The binder covered a patch of dihydrofolate reductase from Bacteroidota made of a helix and its neighboring loops. The helix presented hydrophobic side chains alongside lysines, and the loops added a proline-rich stretch. The binder, a 65-residue miniprotein, faced this surface mainly with a four-stranded sheet.

Target sequence: MIVAAAENDAIGKDNKLIWHLSDDLKRFKNLTNGHHIIMGRKTFESFPKPLPNRTHVVITRQDNYKVPEGVIVVNSLEDAIDASKKDLNPFIIGGGEIYKQALLVANKIELTRVHDSFEADTFFPKIDASIWEETSNVSHSRDEKHDYDFSFLTYIRK

Starting binder sequence: PSKEVLRMIKEVVKRLAKEYGDSPDVEYEAYPVKGHPDLWWLVYKGDDGTVRMFIVDKDGNAYEV

The two are predicted to dock like this:
Amino acid sequence: MIVAAAENDAIGKDNKLIWHLSDDLKRFKNLTNGHHIIMGRKTFESFPKPLPNRTHVVITRQDNYKVPEGVIVVNSLEDAIDASKKDLNPFIIGGGEIYKQALLVANKIELTRVHDSFEADTFFPKIDASIWEETSNVSHSRDEKHDYDFSFLTYIRK
Amino acid sequence: PSKEVLRMIKEVVKRLAKEYGDSPDVEYEAYPVKGHPDLWWLVYKGDDGTVRMFIVDKDGNAYEV
């Protein structure tokens, strides 16, 4: 799983990103490039075009959902994982309902923690420390290109 | 998008074309980022058909996605 969440676990409001962090975009590209990215319909529709060098797996229950060539459409997270099974490192990229399901089955969480709190209508679930071990924590101070302090965290399922 | 935004995007594309060795009239598309009036998607189609995508901010910085 790959996600950016605030201190209050906020991930979105009104189907919009709440913040912009350029180093988080670079990290997202570096981690996901060449891999399957599993997402809900709303996350897919937030892109003007499919992202280069990634295989998109879109979860929707809509019949005859039309997608560009090379995009995989499935009806469940289980089917999305099965469609990605030849990939050694597929990523679940959201949104909120997909993340909730993914916490039951994912092996790794790549988390960007934004060190502020925001009003939101969509939240990332709490990460249970009895299940998940933090294996990496790299802090970044705000600067001219970043409006917030943030950290890159990695969690592995125990 | 304002005339200033379109001008800024053209300057970003020209800079990227020079960096990648593409012609200055390389094909591109720009889209607003929903919920972020100061951010744009840039879809850059290089002369060899390679597609790159960027987020461009109001200062003309481009971040490849």

Every structure and every conclusion about binding here came from computational prediction, and none from measurement. Each design was compared with the best one so far, called the parent. Binder residues are identified by position, while names such as K49 always denote target residues.

The first design changed H to Y at position 36, in a binder loop, and was predicted to be neutral. Histidine had rested against the target's L17 and W19 and hydrogen bonded to the L17 backbone. Tyrosine spread along K16 through W19 and added backbone hydrogen bonds to I18 and W19. The richer contact brought no evident gain, and histidine stayed.

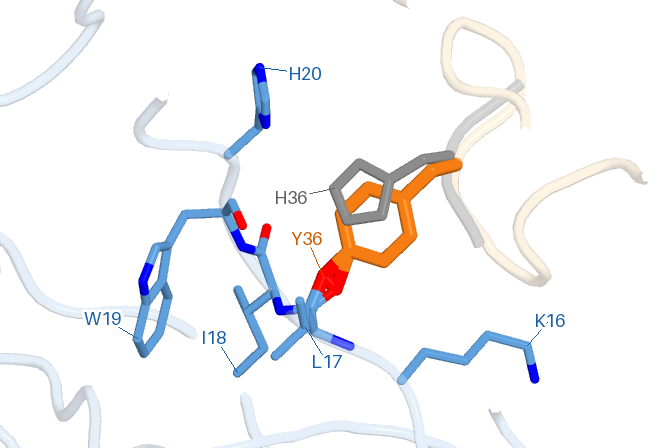
H to Y at position 36 beside target residues K16 through H20, with the old side chain in gray, the new one in orange and the target in blue. In every panel, a dashed line is a polar contact in that particular model; the discussion ignores those that don't recur across predictions.

Changing I to V at position 55, on the third strand, was predicted to leave binding about the same. Both side chains met L25 on the target helix, so that hydrophobic contact apparently tolerated one less carbon. The parent was unchanged.

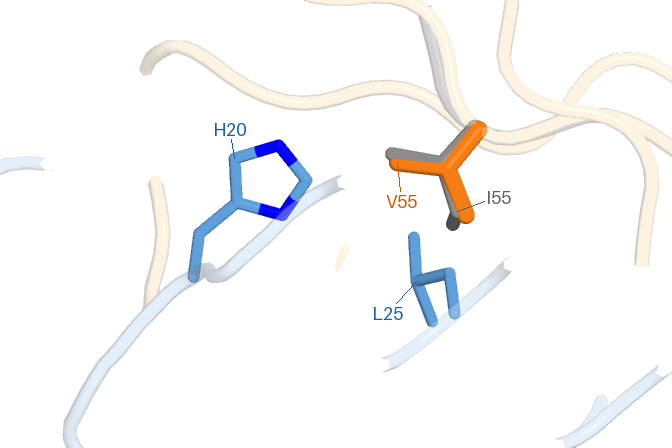
I to V at position 55, near target H20 and L25.

On the fourth strand, Y to Q at position 63 was predicted to strengthen binding. Tyrosine had lain against H20 and S22, whereas glutamine ran along S22, L25 and K26. Elsewhere, position 55 gained contact with H20, position 41 with L51, and position 65 with F28. A slimmer, flexible side chain may have let the sheet settle more closely against the target. This design became the parent.

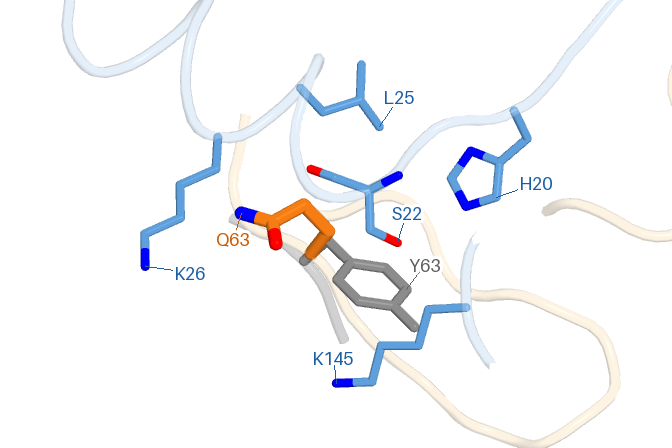
Y to Q at position 63, with target H20, S22, L25 and K26.

The loop mutation K to L at position 34 was predicted to be neutral and was not kept. Lysine had only grazed N15 and K16, and leucine grazed K16 alone. So peripheral a site probably offered little surface for a hydrophobic group to bury.

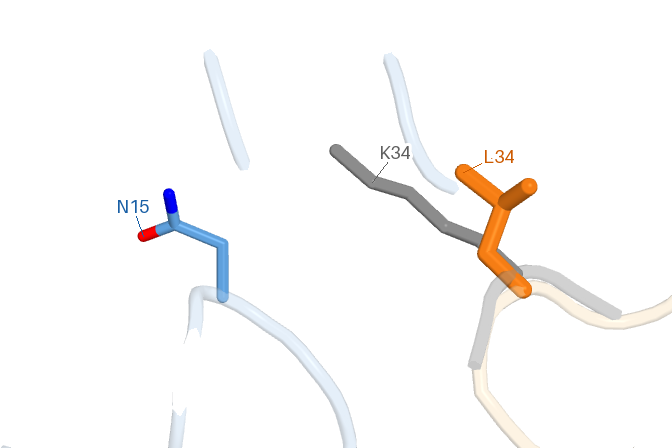
K to L at position 34, near target N15.

Together, P to M at position 1 and H to R at position 36 were predicted to stabilize the complex. Position 1 made no lasting target contact in either form. Arginine traded histidine's contact with L17 for a light brush along L17 through H20, and the valine at position 51 newly met P52. These contacts did not clearly explain the gain. Both mutations were carried forward.

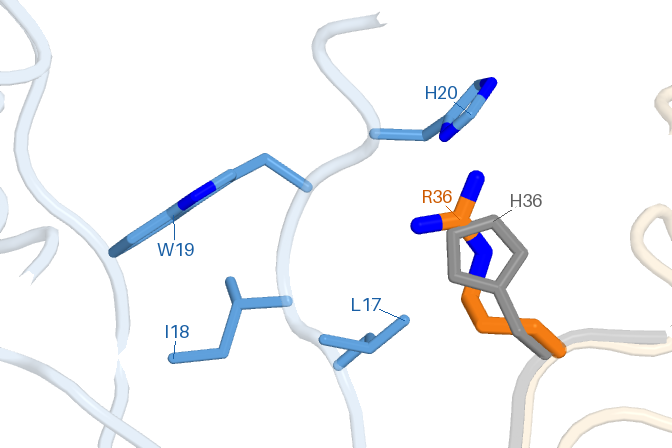
H to R at position 36, beside target L17 through H20.

The next design combined E to N at position 29, Q to L at position 63, E to Q at position 64 and V to A at position 65. It was predicted to weaken binding greatly. The neutral amides gave up the glutamates' salt bridges, from position 29 to K49 and from position 64 to the target's K29. Alanine kept a backbone hydrogen bond to R54 but lost valine's contacts with L25, F28 and L51, while leucine met the same residues as glutamine. Lost charge pairing and lost hydrophobic contact were both plausible causes, and the parent stood.

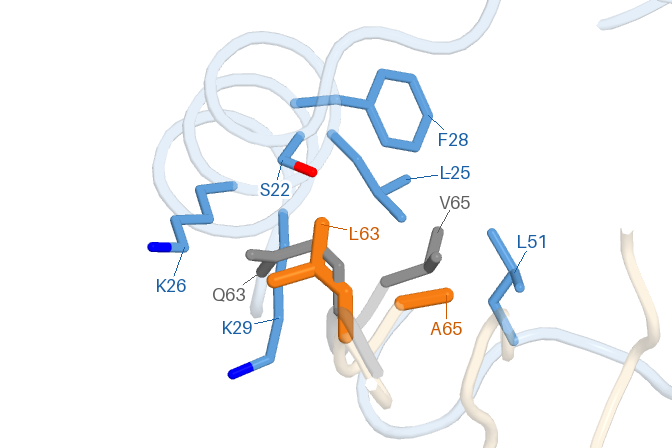
V to A at position 65 and Q to L at position 63, with target S22, L25, K26, F28, K29 and L51.

Pairing V to M at position 43 with V to D at position 65 was predicted to be strongly deleterious. The valines had rested on K49 and on the L25, F28 and L51 cluster, respectively. The variant could not be placed reliably on the target and was dropped. Burying a carboxylate among hydrophobic groups is costly, which made aspartate a suspect, though methionine could have contributed.

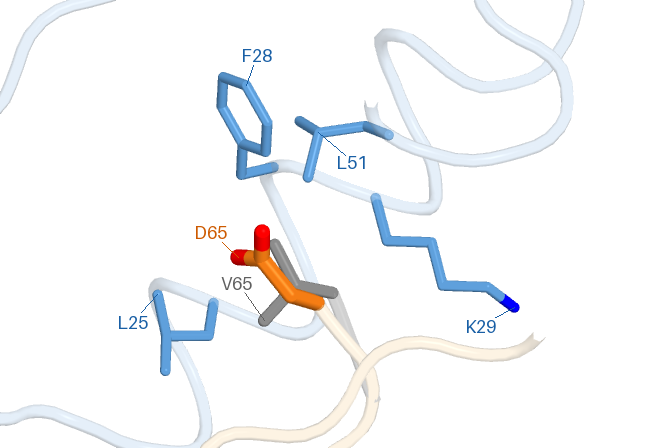
V to D at position 65, laid onto the parent's pose near target L25, F28, K29 and L51.

R to S at position 52, M to Q at position 53 and Q to D at position 63 were together predicted to destabilize the complex severely. Position 52 only skimmed P52 either way. Glutamine hydrogen bonded to the backbone of K49 and P50 but lost methionine's contacts with P48 and L51. Aspartate hydrogen bonded to H20 and S22 but no longer reached K26. The new bonds apparently did not repay the lost packing and the cost of stripping water from polar groups. None of these mutations was kept.

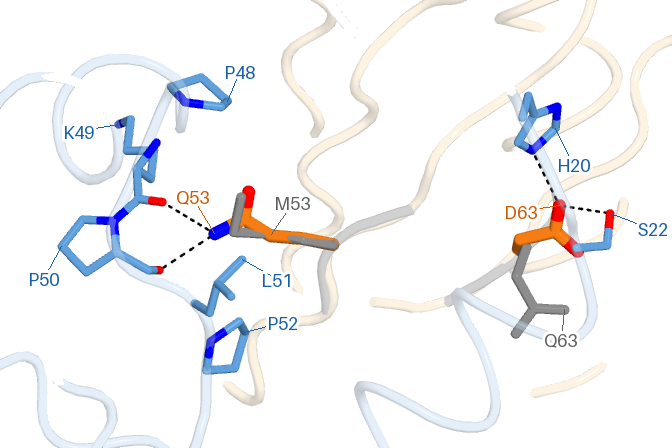
M to Q at position 53 and Q to D at position 63, with target H20, S22 and P48 through P52.

With K to H at position 34 and Q to W at position 63, binding was predicted to weaken. Histidine settled against N15, where lysine had only brushed the loop. Tryptophan left L25 and K26 for H20 and S22, much like the original tyrosine, and the contacts from position 55 to H20, position 41 to L51 and position 51 to P52 disappeared. The large ring may have propped the sheet away. The parent remained.

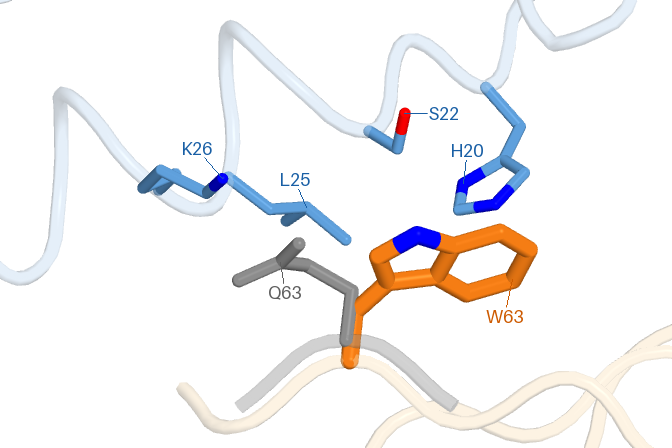
Q to W at position 63, with target H20, S22, L25 and K26.

Another design carried Y to F at position 31, V to I at position 43, V to E at position 51 and Q to Y at position 63. It was predicted to be highly deleterious and was set aside. Phenylalanine preserved the contact with P48, isoleucine added P48 to K49, and glutamate made only glancing contact with K49 and P52, where valine had rested on P52. Tyrosine returned to H20 and S22, and the neighboring contacts gained with glutamine vanished. That reversal probably explained part of the loss.

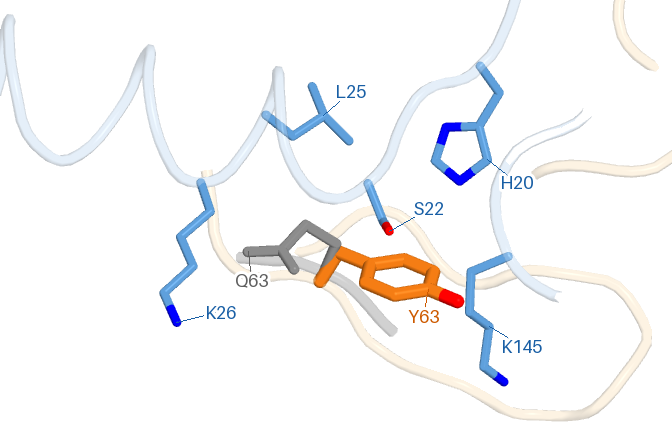
Q to Y at position 63, with target H20, S22, L25 and K26.

E to K at position 27, V to F at position 43, V to E at position 51 and V to I at position 65 were jointly predicted to be beneficial. Position 27 stayed clear of the target. Phenylalanine still lay against K49, perhaps covering its aliphatic stem better, and glutamate held the contact with P52. Isoleucine kept F28 and the R54 hydrogen bond but let go of L25 and L51. Position 53 also lost P48 and L51, and position 41 lost L51, so the contacts offered no simple explanation. This design became the parent.

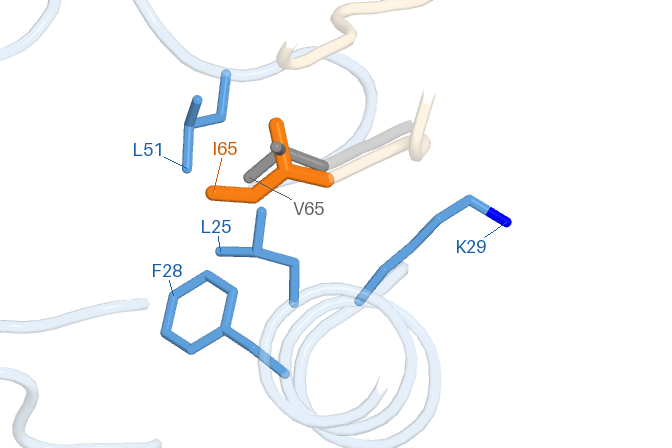
V to I at position 65, with target L25, F28, K29 and L51.

Combining Y to E at position 31, E to I at position 64 and I to G at position 65 was predicted to weaken binding drastically. No trustworthy arrangement of the complex emerged. The mutations removed the ring on P48, the charge paired with the target's K29 and the side chain on F28, and any of these could have mattered. The parent was retained.

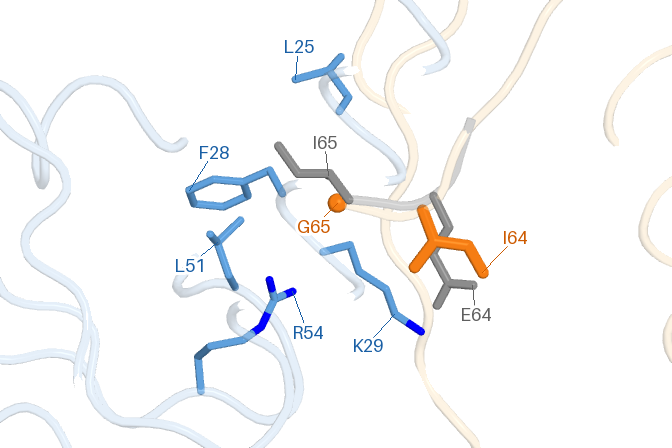
I to G at position 65 and E to I at position 64, with target L25, F28, K29, L51 and R54.

E to S at position 4 and V to T at position 5, in the binder's helix, along with A to P at position 30 on the first strand, were predicted to stabilize the complex. None made persistent target contact before or after. An indirect effect on the binder's shape was possible, but the contacts gave no reason. All three passed into the new parent.

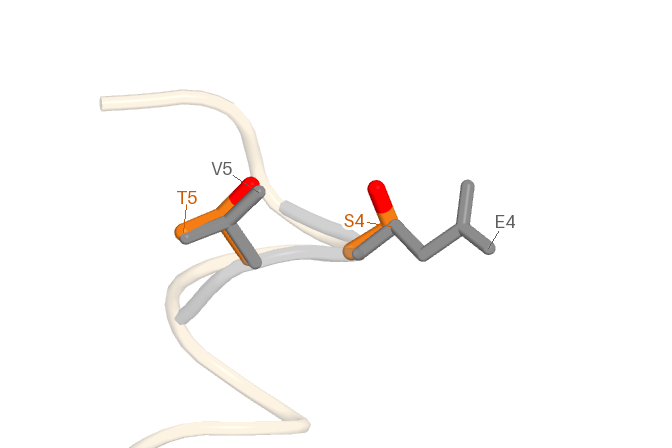
E to S at position 4 and V to T at position 5, with no target residue close enough to draw.

A large destabilization was predicted for E to T at position 29 with W to L at position 41. Threonine lost the salt bridge to K49. Leucine still reached P48 but not F47, whereas the broad tryptophan ring had spanned both. Position 65 also shifted from F28 to L51. The grip on the proline-rich loop seemed to have loosened, and the design was discarded.

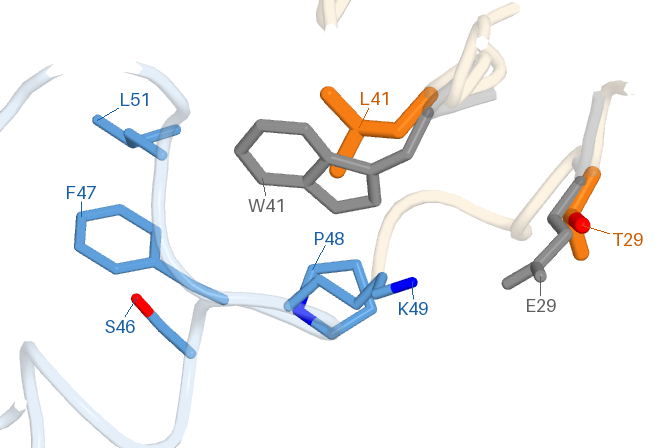
W to L at position 41 and E to T at position 29, with target S46 through K49 and L51.

Y to F at position 31 with Q to F at position 63 was predicted to be deleterious. Removing the hydroxyl at position 31 left the contacts with P48 and K49 intact. At position 63, phenylalanine behaved like the other aromatics, moving to H20 and S22 while position 55 lost H20. This made it the likelier cause, and the parent stood.

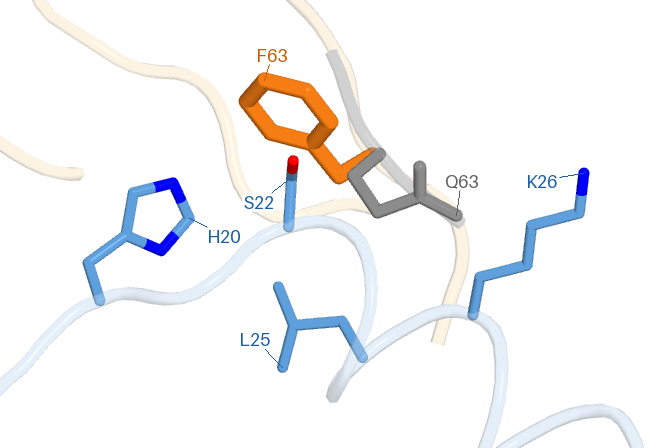
Q to F at position 63, with target H20, S22, L25 and K26.

The combination of G to I at position 35, R to N at position 36, R to D at position 52 and M to D at position 53 was predicted to weaken binding sharply. The first three sites had made only faint contacts, while methionine had rested on P52. The variant had no dependable placement and was dropped. Adjacent carboxylates near a largely nonpolar loop, or the loss of a flexible glycine, might have been responsible.

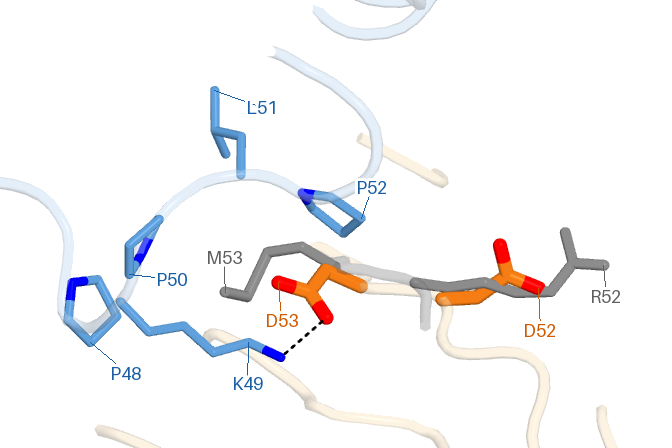
M to D at position 53 and R to D at position 52, beside target P48 through P52.

Reverting F to V at position 43 and I to V at position 65 was predicted to destabilize the complex. Position 43 still met K49, but position 65 moved from F28 to L51, and position 51 lost P52. Position 53 gained P48, K49 and L51 without making up the difference. At least one of the larger side chains therefore seemed useful, and both stayed.

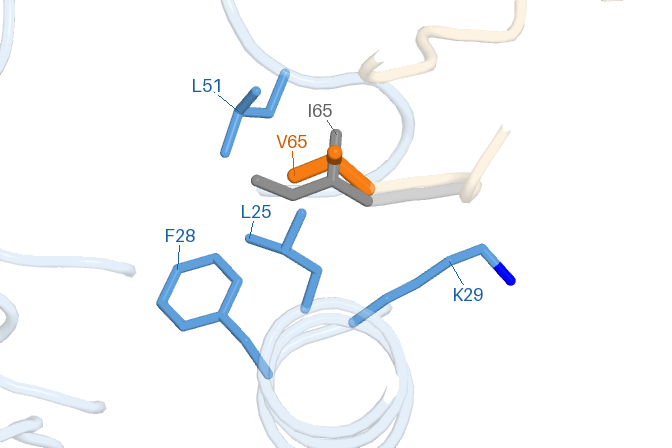
I to V at position 65, with target L25, F28, K29 and L51.

W to Y at position 41, Q to V at position 63 and I to Q at position 65 were predicted to be strongly deleterious as a set. Tyrosine kept P48 but lost F47, as leucine had, and valine lost L25. Glutamine retained F28 and the R54 hydrogen bond, but put a polar amide on a hydrophobic surface. The blame could not be divided, and the parent was kept.

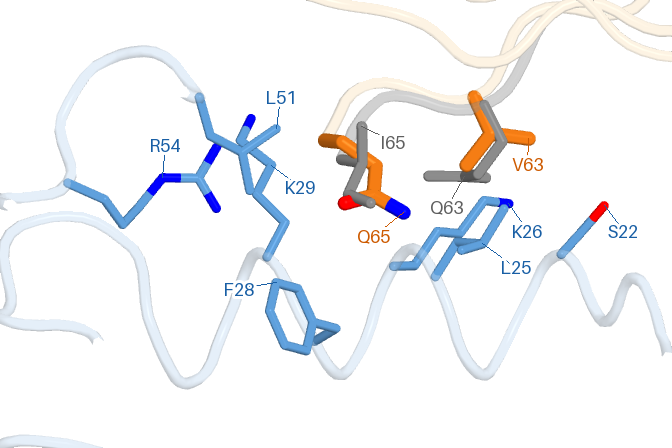
I to Q at position 65 and Q to V at position 63, with target S22, L25, K26, F28, K29, L51 and R54.

The best design overall was the one that introduced serine, threonine and proline at positions 4, 5 and 30. It had a confidently modelled interface and was predicted to bind far more strongly than the starting design.

Final binder sequence: MSKSTLRMIKEVVKRLAKEYGDSPDVKYEPYPVKGRPDLWWLFYKGDDGTERMFIVDKDGNAQEI

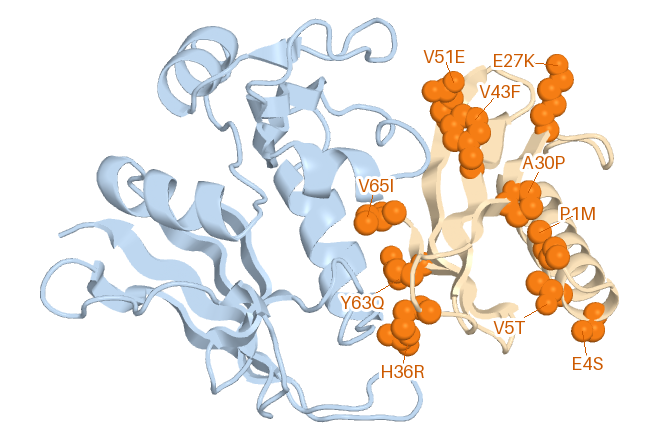
The final complex, with the target in pale blue, the binder in pale orange and side chains that differ from the start as orange spheres.

The predictions favored a hydrophobic sheet face flanked by acidic partners for the target's lysines. Against the proline-rich loop, that meant an aromatic ring at position 31 on P48, tryptophan at position 41 spanning F47 and P48, phenylalanine at position 43 on K49, and methionine at position 53 on P52. Toward the helix, it meant isoleucine or valine at position 55 on L25, and isoleucine at position 65 on F28, with its backbone bonded to R54. Glutamates at positions 29 and 64 paired with the target's K49 and K29, respectively.

Most of these preferences were inferred from grouped mutations. The clearest, isolated by a single mutation, was for glutamine over tyrosine at position 63, alongside S22, L25 and K26. The predictions argued against aromatic rings there, against polar or very small residues at position 65, against polar ones at position 53, and against shrinking the tryptophan or giving up the salt bridges. Extra hydrogen bonds alone were no sign of stronger predicted binding.